This site on a YCII-related domain-containing protein from Chloroflexota poses a mixed chemical problem. A hydrophobic patch, formed where a helix meets a strand and its adjoining loop, lies among acidic side chains, so a binder has to cover nonpolar surface while accommodating carboxylates that prefer water. The binder is an antibody Fv. All structures here are models, and every effect on binding is predicted from them, not measured.

Target: MGSFSEVPLPDFIYLIHPLREGFFENPTEEENTAMEEHFQYLKTGMHTGQVVLAGPCLDDTFGLVVFQAQDETSAHAFMMEDPSIQKNVMMAELHPFRISLLGTR

Starting Fv: VH: EVQLVESGGGLVQPGGSLRLSCAASGFKLGNFLIHWVRQAPGKGLEWVAYILAMFEIIDYADSVKGRFTISADTSKNTAYLQMNSLRAEDTAVYYCARLPRRRKKKKKKRKDYWGQGTLVTVSS VL: DIQMTQSPSSLSASVGDRVTITCRASQDIEDDLAWYQQKPGKAPKLLIYSADNLASGVPSRFSGSGSGTDFTLTISSLQPEDFATYYCQQREYVYATFGQGTKVEIK

Predicted starting complex, target first:
């Protein structure tokens, strides 16, 4: 139960964008499958408490994942395990973050 | 060829229920925003609901909240509109549609896909 | 929710006339405005997207303009097949709010 379990994990975000220009109009079957796996990956992260929130911009600008990790190395590993990124469907960018405000829905 | 085909319309009494189906072909339905839009006789188009099934994103017009439920079965490539507590004012042709979303890049031509519509009549 | 208001509600015109229909959004929707044509018994057909872009297969006599809250659909020379009801629709927000429609009738 040591003192490290009492310190909140750092926050991070990653943003995702399609690699292929035609993705939103006509996704391939492989792309569709990767995005289904991506959603399940994030749902699992939500259930374990690692993912704080996630969702797509409905104007197709980007997808967002807000999550916690021990450090930037482990945050990067978490991002790179996302099936949408592993399968080269989405490109991603990782940023250190701080949740200053969190509302209720 | 992208197609949407509605079914399940009919005559129902006030307070009754009806389930509409929207069968999609030529694309994977769960990856796109699927809308229900209705049109009462002699009236304009009214948005009813949308679903983006892959991400479990759903919303409803205020006029149907609590009475209608939109859903999808991705294994059947079909969206549904469960309509409960039907009222005379719900009488309309119901369309399902795949409507384009806003995009910053505007150079590509955009296409809507609409079904033919299915008539729901709520009458005693 | 965004309200979309069309003017006029109906109009009468002759073949060859220039027809102008307006649509006002209750909030700034940038250029996320679509125009539809609907004939009796048919599904709506997309004419214009992003305020001023012609959809595939739409004749060049149709044009759209505007941004922010005020938008216009113009038919430069009305043809017999253009007698229909026209709807604007905002797409800035995912709920697909439509205007009440403008019926274009033969004079």
């Amino acid at each position: 139960m040591g003192s490290f379990s009492e310190v909140p994990l750092p926050d991070f975000i990653y943003l995702i964008h399609p690699l292929r220009e035609g993705f939103f109009e006509n996704p391939t079957e492989e792309e569709n499958t990767a995005m289904e796996e991506h959603f399940q990956y994030l749902k699992t992260g939500m259930h374990t408490g690692q993912v704080v929130l996630a969702g797509p911009c409905l104007d197709d600008t980007f997808g967002l994942v807000v999550f916690q990790a021990q450090d930037e190395t482990s945050a990067h590993a978490f991002m790179m395990e996302d099936p949408s990124i592993q399968k080269n469907v989405m490109m991603a960018e990782l940023h250190p973050f701080r949740i200053s405000l969190l509302g209720t829905r | 060829e992208v197609q949407l085909v509605e079914s399940g319309g009919g005559l129902v009494q006030p307070g009754g229920s009806l389930r509409l189906s929207c069968a999609a072909s030529g694309f994977k339905l769960g990856n796109f925003l699927i809308h229900w839009v209705r049109q009462a006789p002699g009236k304009g188009l009214e948005w009813v609901a949308y679903i983006l099934a892959m991400f479990e994103i759903i919303d409803y017009a205020d006029s149907v909240k609590g009475r209608f439920t939109i859903s999808a079965d991705t294994s059947k490539n079909t969206a549904y509109l469960q309509m409960n507590s039907l009222r005379a004012e719900d009488t309309a042709v119901y369309y399902c549609a795949r409507l384009p979303r806003r995009r910053k890049k505007k150079k590509k031509k955009r296409k809507d896909y609409w079904g033919q519509g299915t008539l729901v009549t709520v009458s005693s | 929710d965004i309200q979309m208001t069309q003017s006029p509600s109906s109009l009468s015109a002759s073949v060859g006339d220039r027809v102008t229909i307006t649509c006002r959004a209750s909030q700034d929707i940038e250029d996320d405005l679509a125009w539809y044509q609907q004939k009796p018994g048919k599904a709506p057909k997309l004419l214009i997207y992003s305020a001023d872009n012609l959809a595939s297969g739409v004749p060049s006599r149709f044009s759209g303009s505007g941004s922010g809250t005020d938008f216009t659909l113009t038919i430069s020379s009305l043809q017999p097949e253009d007698f229909a009801t026209y709807y604007c629709q905002q797409r800035e927000y995912v709920y697909a709010t439509f205007g009440q429609g403008t019926k274009v009738e033969i004079k």

Numbering is sequential along each chain. Binder residues carry HC or LC, for heavy or light chain, and unprefixed residues belong to the target. At the start, CDR-H2 covers the patch at Met35, Phe39, Pro56 and Leu58, CDR-H1 lies against Pro27 and Asn32, and a very basic CDR-H3 faces Glu21, Glu25 and Asp60.

## Candidate 1

The first changes are HC N31S + K108R. HC Asn31 rests against Asn32 and hydrogen-bonds to it, while HC Lys108 lies against Glu21. Predicted binding is improved, and this becomes the baseline. HC Ser31 keeps the hydrogen bond, and HC Arg108 forms salt bridges with Glu21 and Glu25. The broad guanidinium group plausibly suits these neighboring carboxylates, though either change could supply the gain.

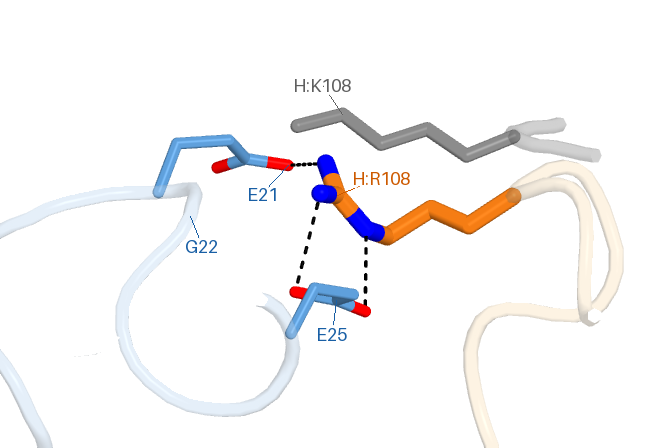
HC K108R near Glu21 and Glu25, with the old side chain gray, the new one orange and target residues blue. Here and below, any dashes link polar atoms that lie close in one sampled model; a bond that most other predictions lack is treated as absent in the text.

## Candidate 2

HC F32N + F55Y alters two rings: HC Phe32 sits against Glu25 and Pro27, and HC Phe55 against Phe39. The pair is predicted to diminish binding and is dropped. HC Tyr55 contacts Phe39 and Pro56, but HC Asn32 finds no lasting partner. New links from HC Arg98 to the Glu25 backbone and HC Lys106 to Glu21 do not compensate. The cost may be lost packing or a hydroxyl brought into the hydrophobic patch.

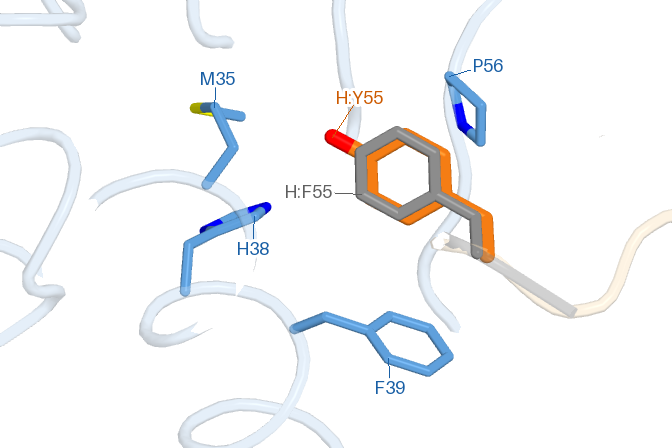
HC F55Y with Met35, His38, Phe39 and Pro56.

## Candidate 3

HC L52Y replaces a leucine that only grazes Leu58. Predicted binding improves, and the change is carried forward. HC Tyr52 settles against Leu58, probably because its larger ring spans a gap that leucine leaves open.

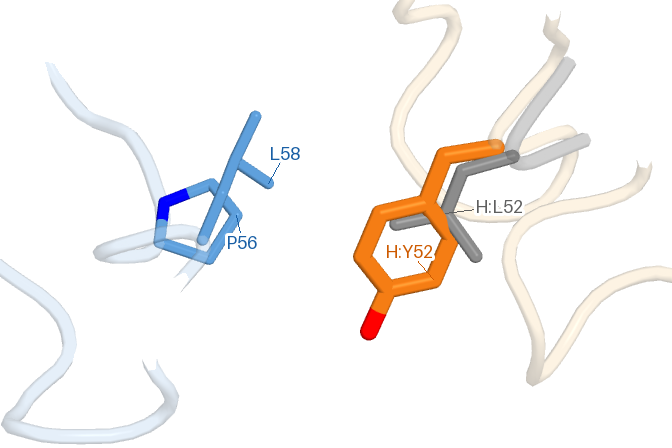
HC L52Y beside Pro56 and Leu58.

## Candidate 4

HC K104M + K107L removes two charges from CDR-H3. HC Lys104 brushes Asp59 and Thr61, and HC Lys107 has no consistent contact. Predicted binding is reduced, so both lysines stay. HC Met104 just reaches Glu25, while HC Leu107 remains unengaged. HC Arg103 loses its bridge to Glu25, although HC Arg102 gains one to Asp59 and HC Arg101 leans on Asp60. Less positive charge facing an acidic surface is a plausible cause.

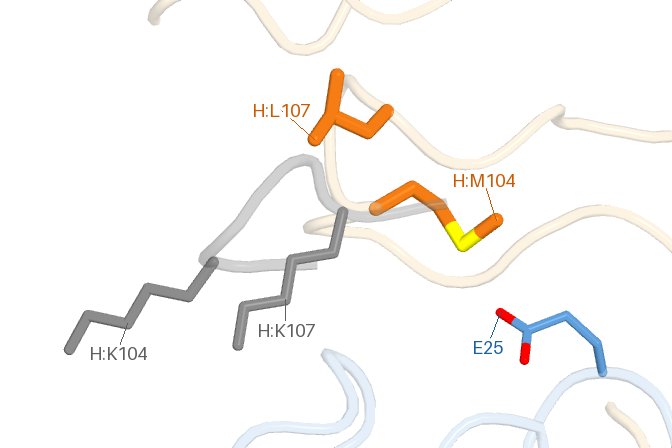
HC K104M + K107L near Glu25, with the old binder superimposed on the new pose.

## Candidate 5

In HC R101F + R108S, two arginines go. HC Arg101 lies against Leu58 and pairs with Asp60, while HC Arg108 touches Glu21 and pairs with Glu25. This is predicted to diminish binding, and the baseline stands. HC Phe101 contacts Leu58 and Asp59, and HC Ser108 scarcely reaches Glu25. The ring's packing apparently cannot repay two lost salt bridges, though their separate costs are unknown.

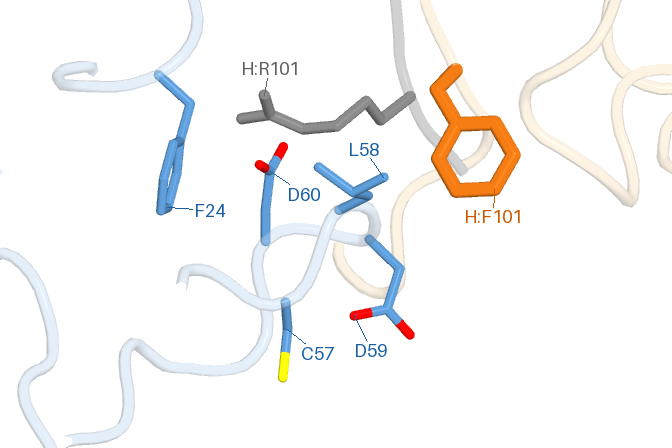
HC R101F with Phe24, Leu58, Asp59 and Asp60.

## Candidate 6

HC F32L + Y52N replaces the ring on Glu25 and Pro27 and the ring on Leu58, respectively. Predicted binding is sharply reduced, and neither change is kept. HC Leu32 only skims Phe24 and Pro27, and HC Asn52 makes no stable contact. LC Val94 also leaves Leu58, and HC Lys28 releases Asn32 and Glu36, although HC Met54 and HC Arg98 gain contacts. Uncovering Leu58 likely contributes, in line with candidate 3.

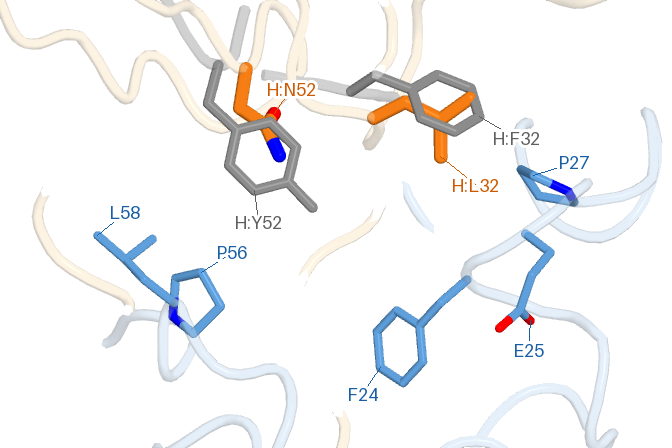
HC F32L + Y52N with Phe24, Glu25, Pro27, Pro56 and Leu58.

## Candidate 7

LC D52S removes a CDR-L2 carboxylate that does not engage the target. Predicted binding is essentially unchanged, and the aspartate stays. LC Ser52 is no more involved, which suggests that this position lies outside the interface.

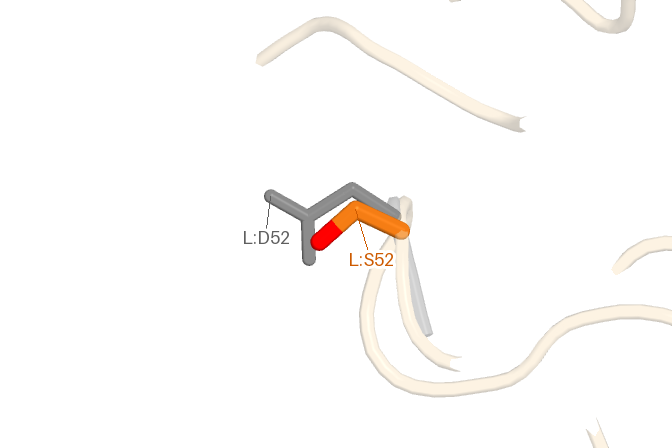
LC D52S, with no target residue near enough to draw.

## Candidate 8

HC E56G deletes a side chain that rests on Phe39 and forms a salt bridge with Lys43. Predicted binding is reduced, so the glutamate remains. HC Gly56 holds neither contact. Glutamate seems to serve twice here, with its methylenes against the ring and its carboxylate by the lysine, and glycine may also loosen the loop.

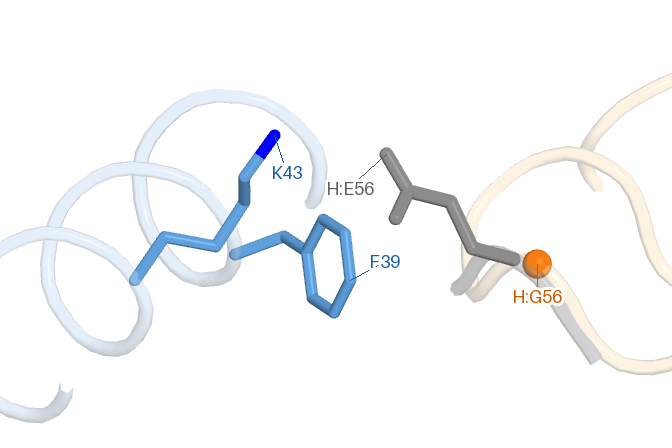
HC E56G beside Phe39 and Lys43.

## Candidate 9

HC R103Q neutralizes an arginine that touches Phe24 and bridges to Glu25 and Asp60. Predicted binding is about the same, and the change is not adopted. HC Gln103 has no persistent contact, but HC Arg102 picks up Asp59. In so basic a loop, one arginine can perhaps cover for another.

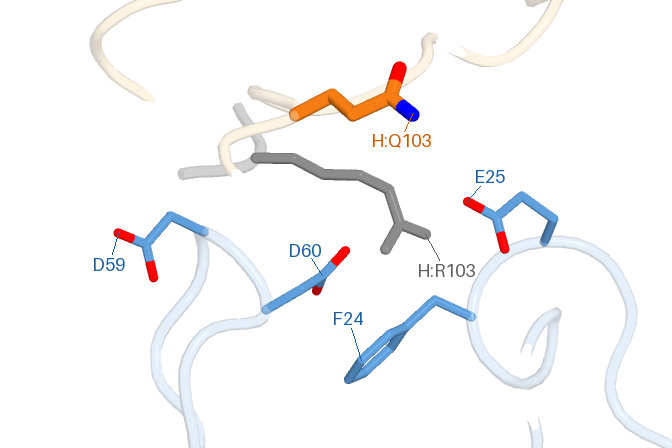
HC R103Q with Phe24, Glu25, Asp59 and Asp60.

## Candidate 10

HC R108H puts a shorter, mostly neutral side chain where arginine touches Glu21 and pairs with Glu25. This leaves predicted binding effectively unchanged, and the baseline holds. HC His108 keeps the Glu21 contact without the salt bridge. That bridge therefore looks dispensable, a caution against crediting candidate 1 to it alone.

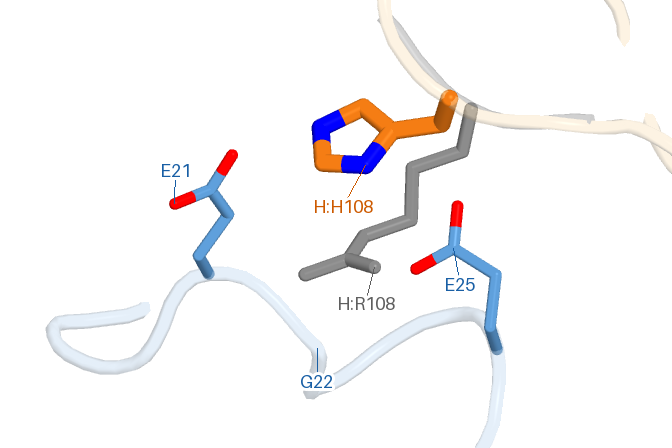
HC R108H near Glu21, Gly22 and Glu25.

## Candidate 11

HC F55I + R108S changes the phenylalanine seated on Phe39 and Pro56, along with the arginine at Glu21 and Glu25. The pair is predicted to diminish binding greatly and is discarded. The Fv cannot be placed reliably, so no new contacts can be read. HC Ser108 also appears in the milder loss of candidate 5, which casts suspicion on branched isoleucine as a substitute for a flat ring, without isolating it.

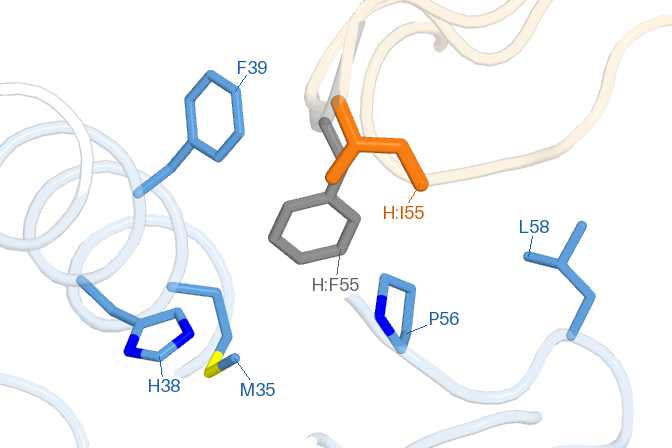
HC F55I with Met35, His38, Phe39, Pro56 and Leu58.

## Candidate 12

HC K28Y + F32H reworks CDR-H1. HC Lys28 lies along Asn32 and pairs with Glu36, and HC Phe32 covers Glu25 and Pro27. Together the changes are predicted to boost binding, and both enter the baseline. HC Tyr28 rests on Asn32 and hydrogen-bonds to Glu36, while HC His32 only brushes Phe24, Glu25 and Pro27. HC Ser31 loses its hydrogen bond, and HC Arg98 gains one to the Glu25 backbone. That bond also forms in candidates 2 and 6, so it does not ensure a gain. Tyrosine may fit the helix surface better than lysine, but neither change is tested alone.

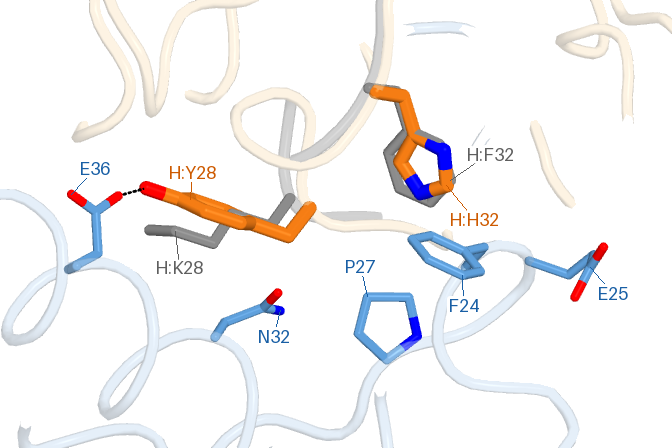
HC K28Y + F32H with Glu25, Pro27, Asn32 and Glu36.

## Candidate 13

HC I58M + LC E30D makes conservative swaps at two positions lacking regular target contact. Predicted binding is about level, and neither is retained. Both new side chains also stay clear of the target, presumably leaving the interface undisturbed.

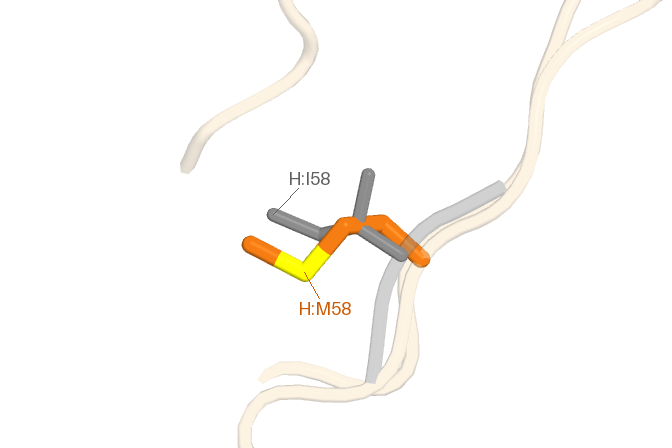
HC I58M, with no target residue within drawing distance.

## Candidate 14

LC E92T replaces a CDR-L3 glutamate that has no settled partner on the target. No appreciable shift in predicted binding follows, and the baseline stays. LC Thr92 finds no partner either. As in candidate 7, removing negative charge outside the contact surface seems to offer little.

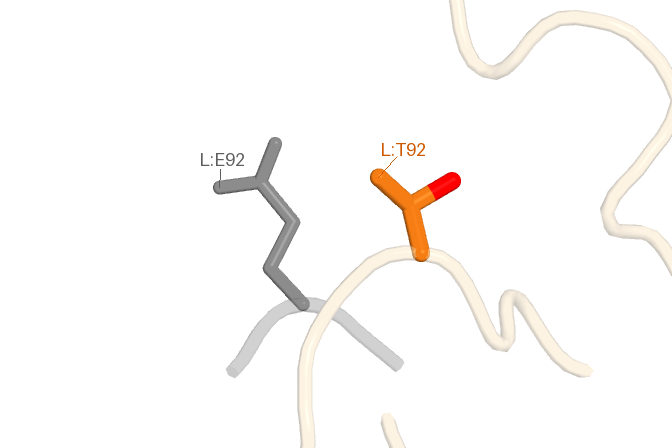
LC E92T, with no target residue close enough to show.

## Candidate 15

HC K104R + LC R91Q changes a lysine that grazes Asp59 and an arginine that does not engage the target. Predicted binding is practically unchanged, and the pair is set aside. HC Arg104 now lies against Thr61, HC Arg110 bridges to Glu25, and LC Gln91 remains uninvolved. The added contacts bring no evident benefit, perhaps because they merely replace interactions with water.

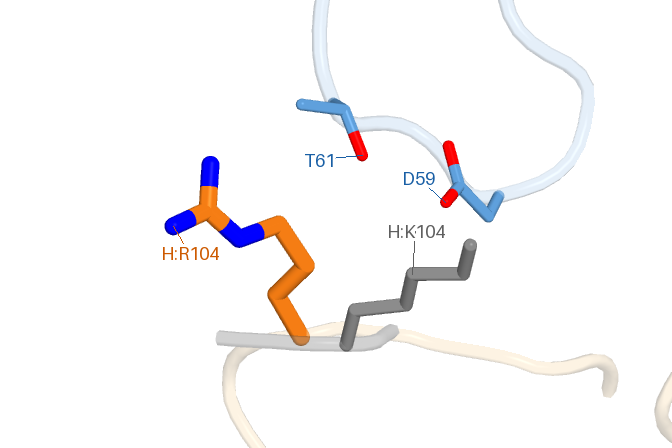
HC K104R beside Asp59 and Thr61.

## Candidate 16

HC K104R + LC E92T combines two earlier changes, at the lysine skimming Asp59 and the unpartnered glutamate. Predicted binding again holds steady, so the baseline is kept. HC Arg104 reaches Thr61 as before, LC Thr92 stays out of contact, and HC Arg108 loses its bridge to Glu25. This fits the impression that several CDR-H3 contacts are exchangeable.

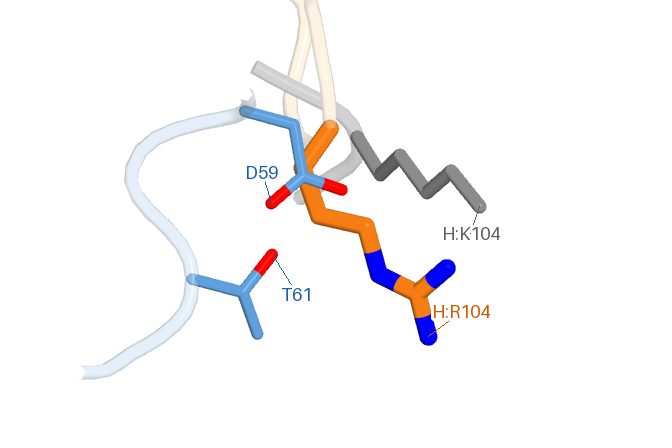
HC K104R in this pairing, with Asp59 and Thr61.

## Candidate 17

HC S31N + R101G restores asparagine where serine lightly touches Pro27 and Asn32, and removes the arginine that lies across Leu58 and pairs with Asp60. Predicted binding is greatly reduced, and the changes are rejected. The modeled placement is too uncertain to assign contacts. Since the starting design accommodates HC Asn31, the glycine is the likelier cause, removing both packing and charge while making the loop more flexible.

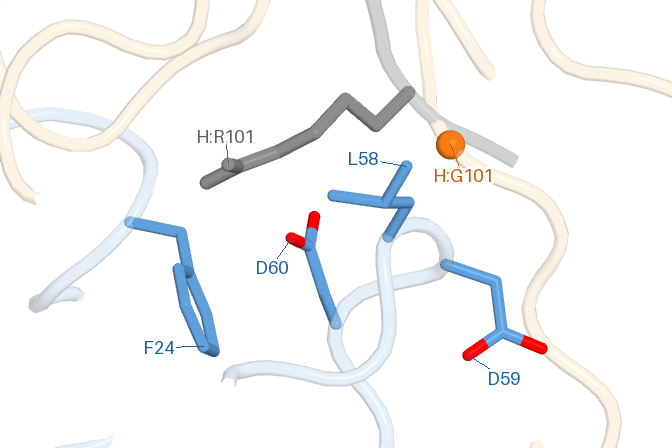
HC R101G with Phe24, Leu58, Asp59 and Asp60.

## The resulting design

Candidate 12 is the best overall, carrying HC K28Y + N31S + F32H + L52Y + K108R and the original light chain. Its predicted binding is greatly improved over the start, and its interface is modeled with confidence.

Final Fv: VH: EVQLVESGGGLVQPGGSLRLSCAASGFYLGSHLIHWVRQAPGKGLEWVAYIYAMFEIIDYADSVKGRFTISADTSKNTAYLQMNSLRAEDTAVYYCARLPRRRKKKKRKRKDYWGQGTLVTVSS VL: DIQMTQSPSSLSASVGDRVTITCRASQDIEDDLAWYQQKPGKAPKLLIYSADNLASGVPSRFSGSGSGTDFTLTISSLQPEDFATYYCQQREYVYATFGQGTKVEIK

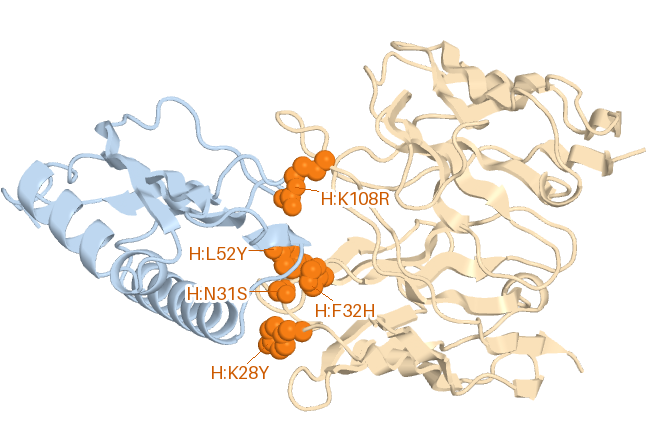
The final complex, with the target pale blue, the binder pale orange and side chains that differ from the start as orange spheres.

## What this target wants

The predictions favor aromatic cover of the hydrophobic patch. The clearest case is HC Tyr52 on Leu58, with less direct support for HC Phe55 on Phe39 and Pro56. HC Met54 and HC Ile57 complete that surface but are never varied. At its edge, HC Glu56 supplies a favored acidic partner for Lys43. In CDR-H1, HC Tyr28 and HC His32 are favored as a pair, with the tyrosine reaching Asn32 and Glu36.

Opposite the acidic loops, the models prefer a basic CDR-H3. HC Arg101 appears most important, being long enough to touch Leu58 while pairing with Asp60, although it is only ever changed alongside another residue. HC Arg103 and HC Arg108 both bridge to Glu25, yet individually they tolerate glutamine and histidine, respectively.

The changes tried outside the contact surface leave predicted binding about where it is. The predictions argue against shrinking the CDR-H2 aromatics, deleting the partner of Lys43, replacing HC Arg101, or stripping several positive charges from CDR-H3 at once.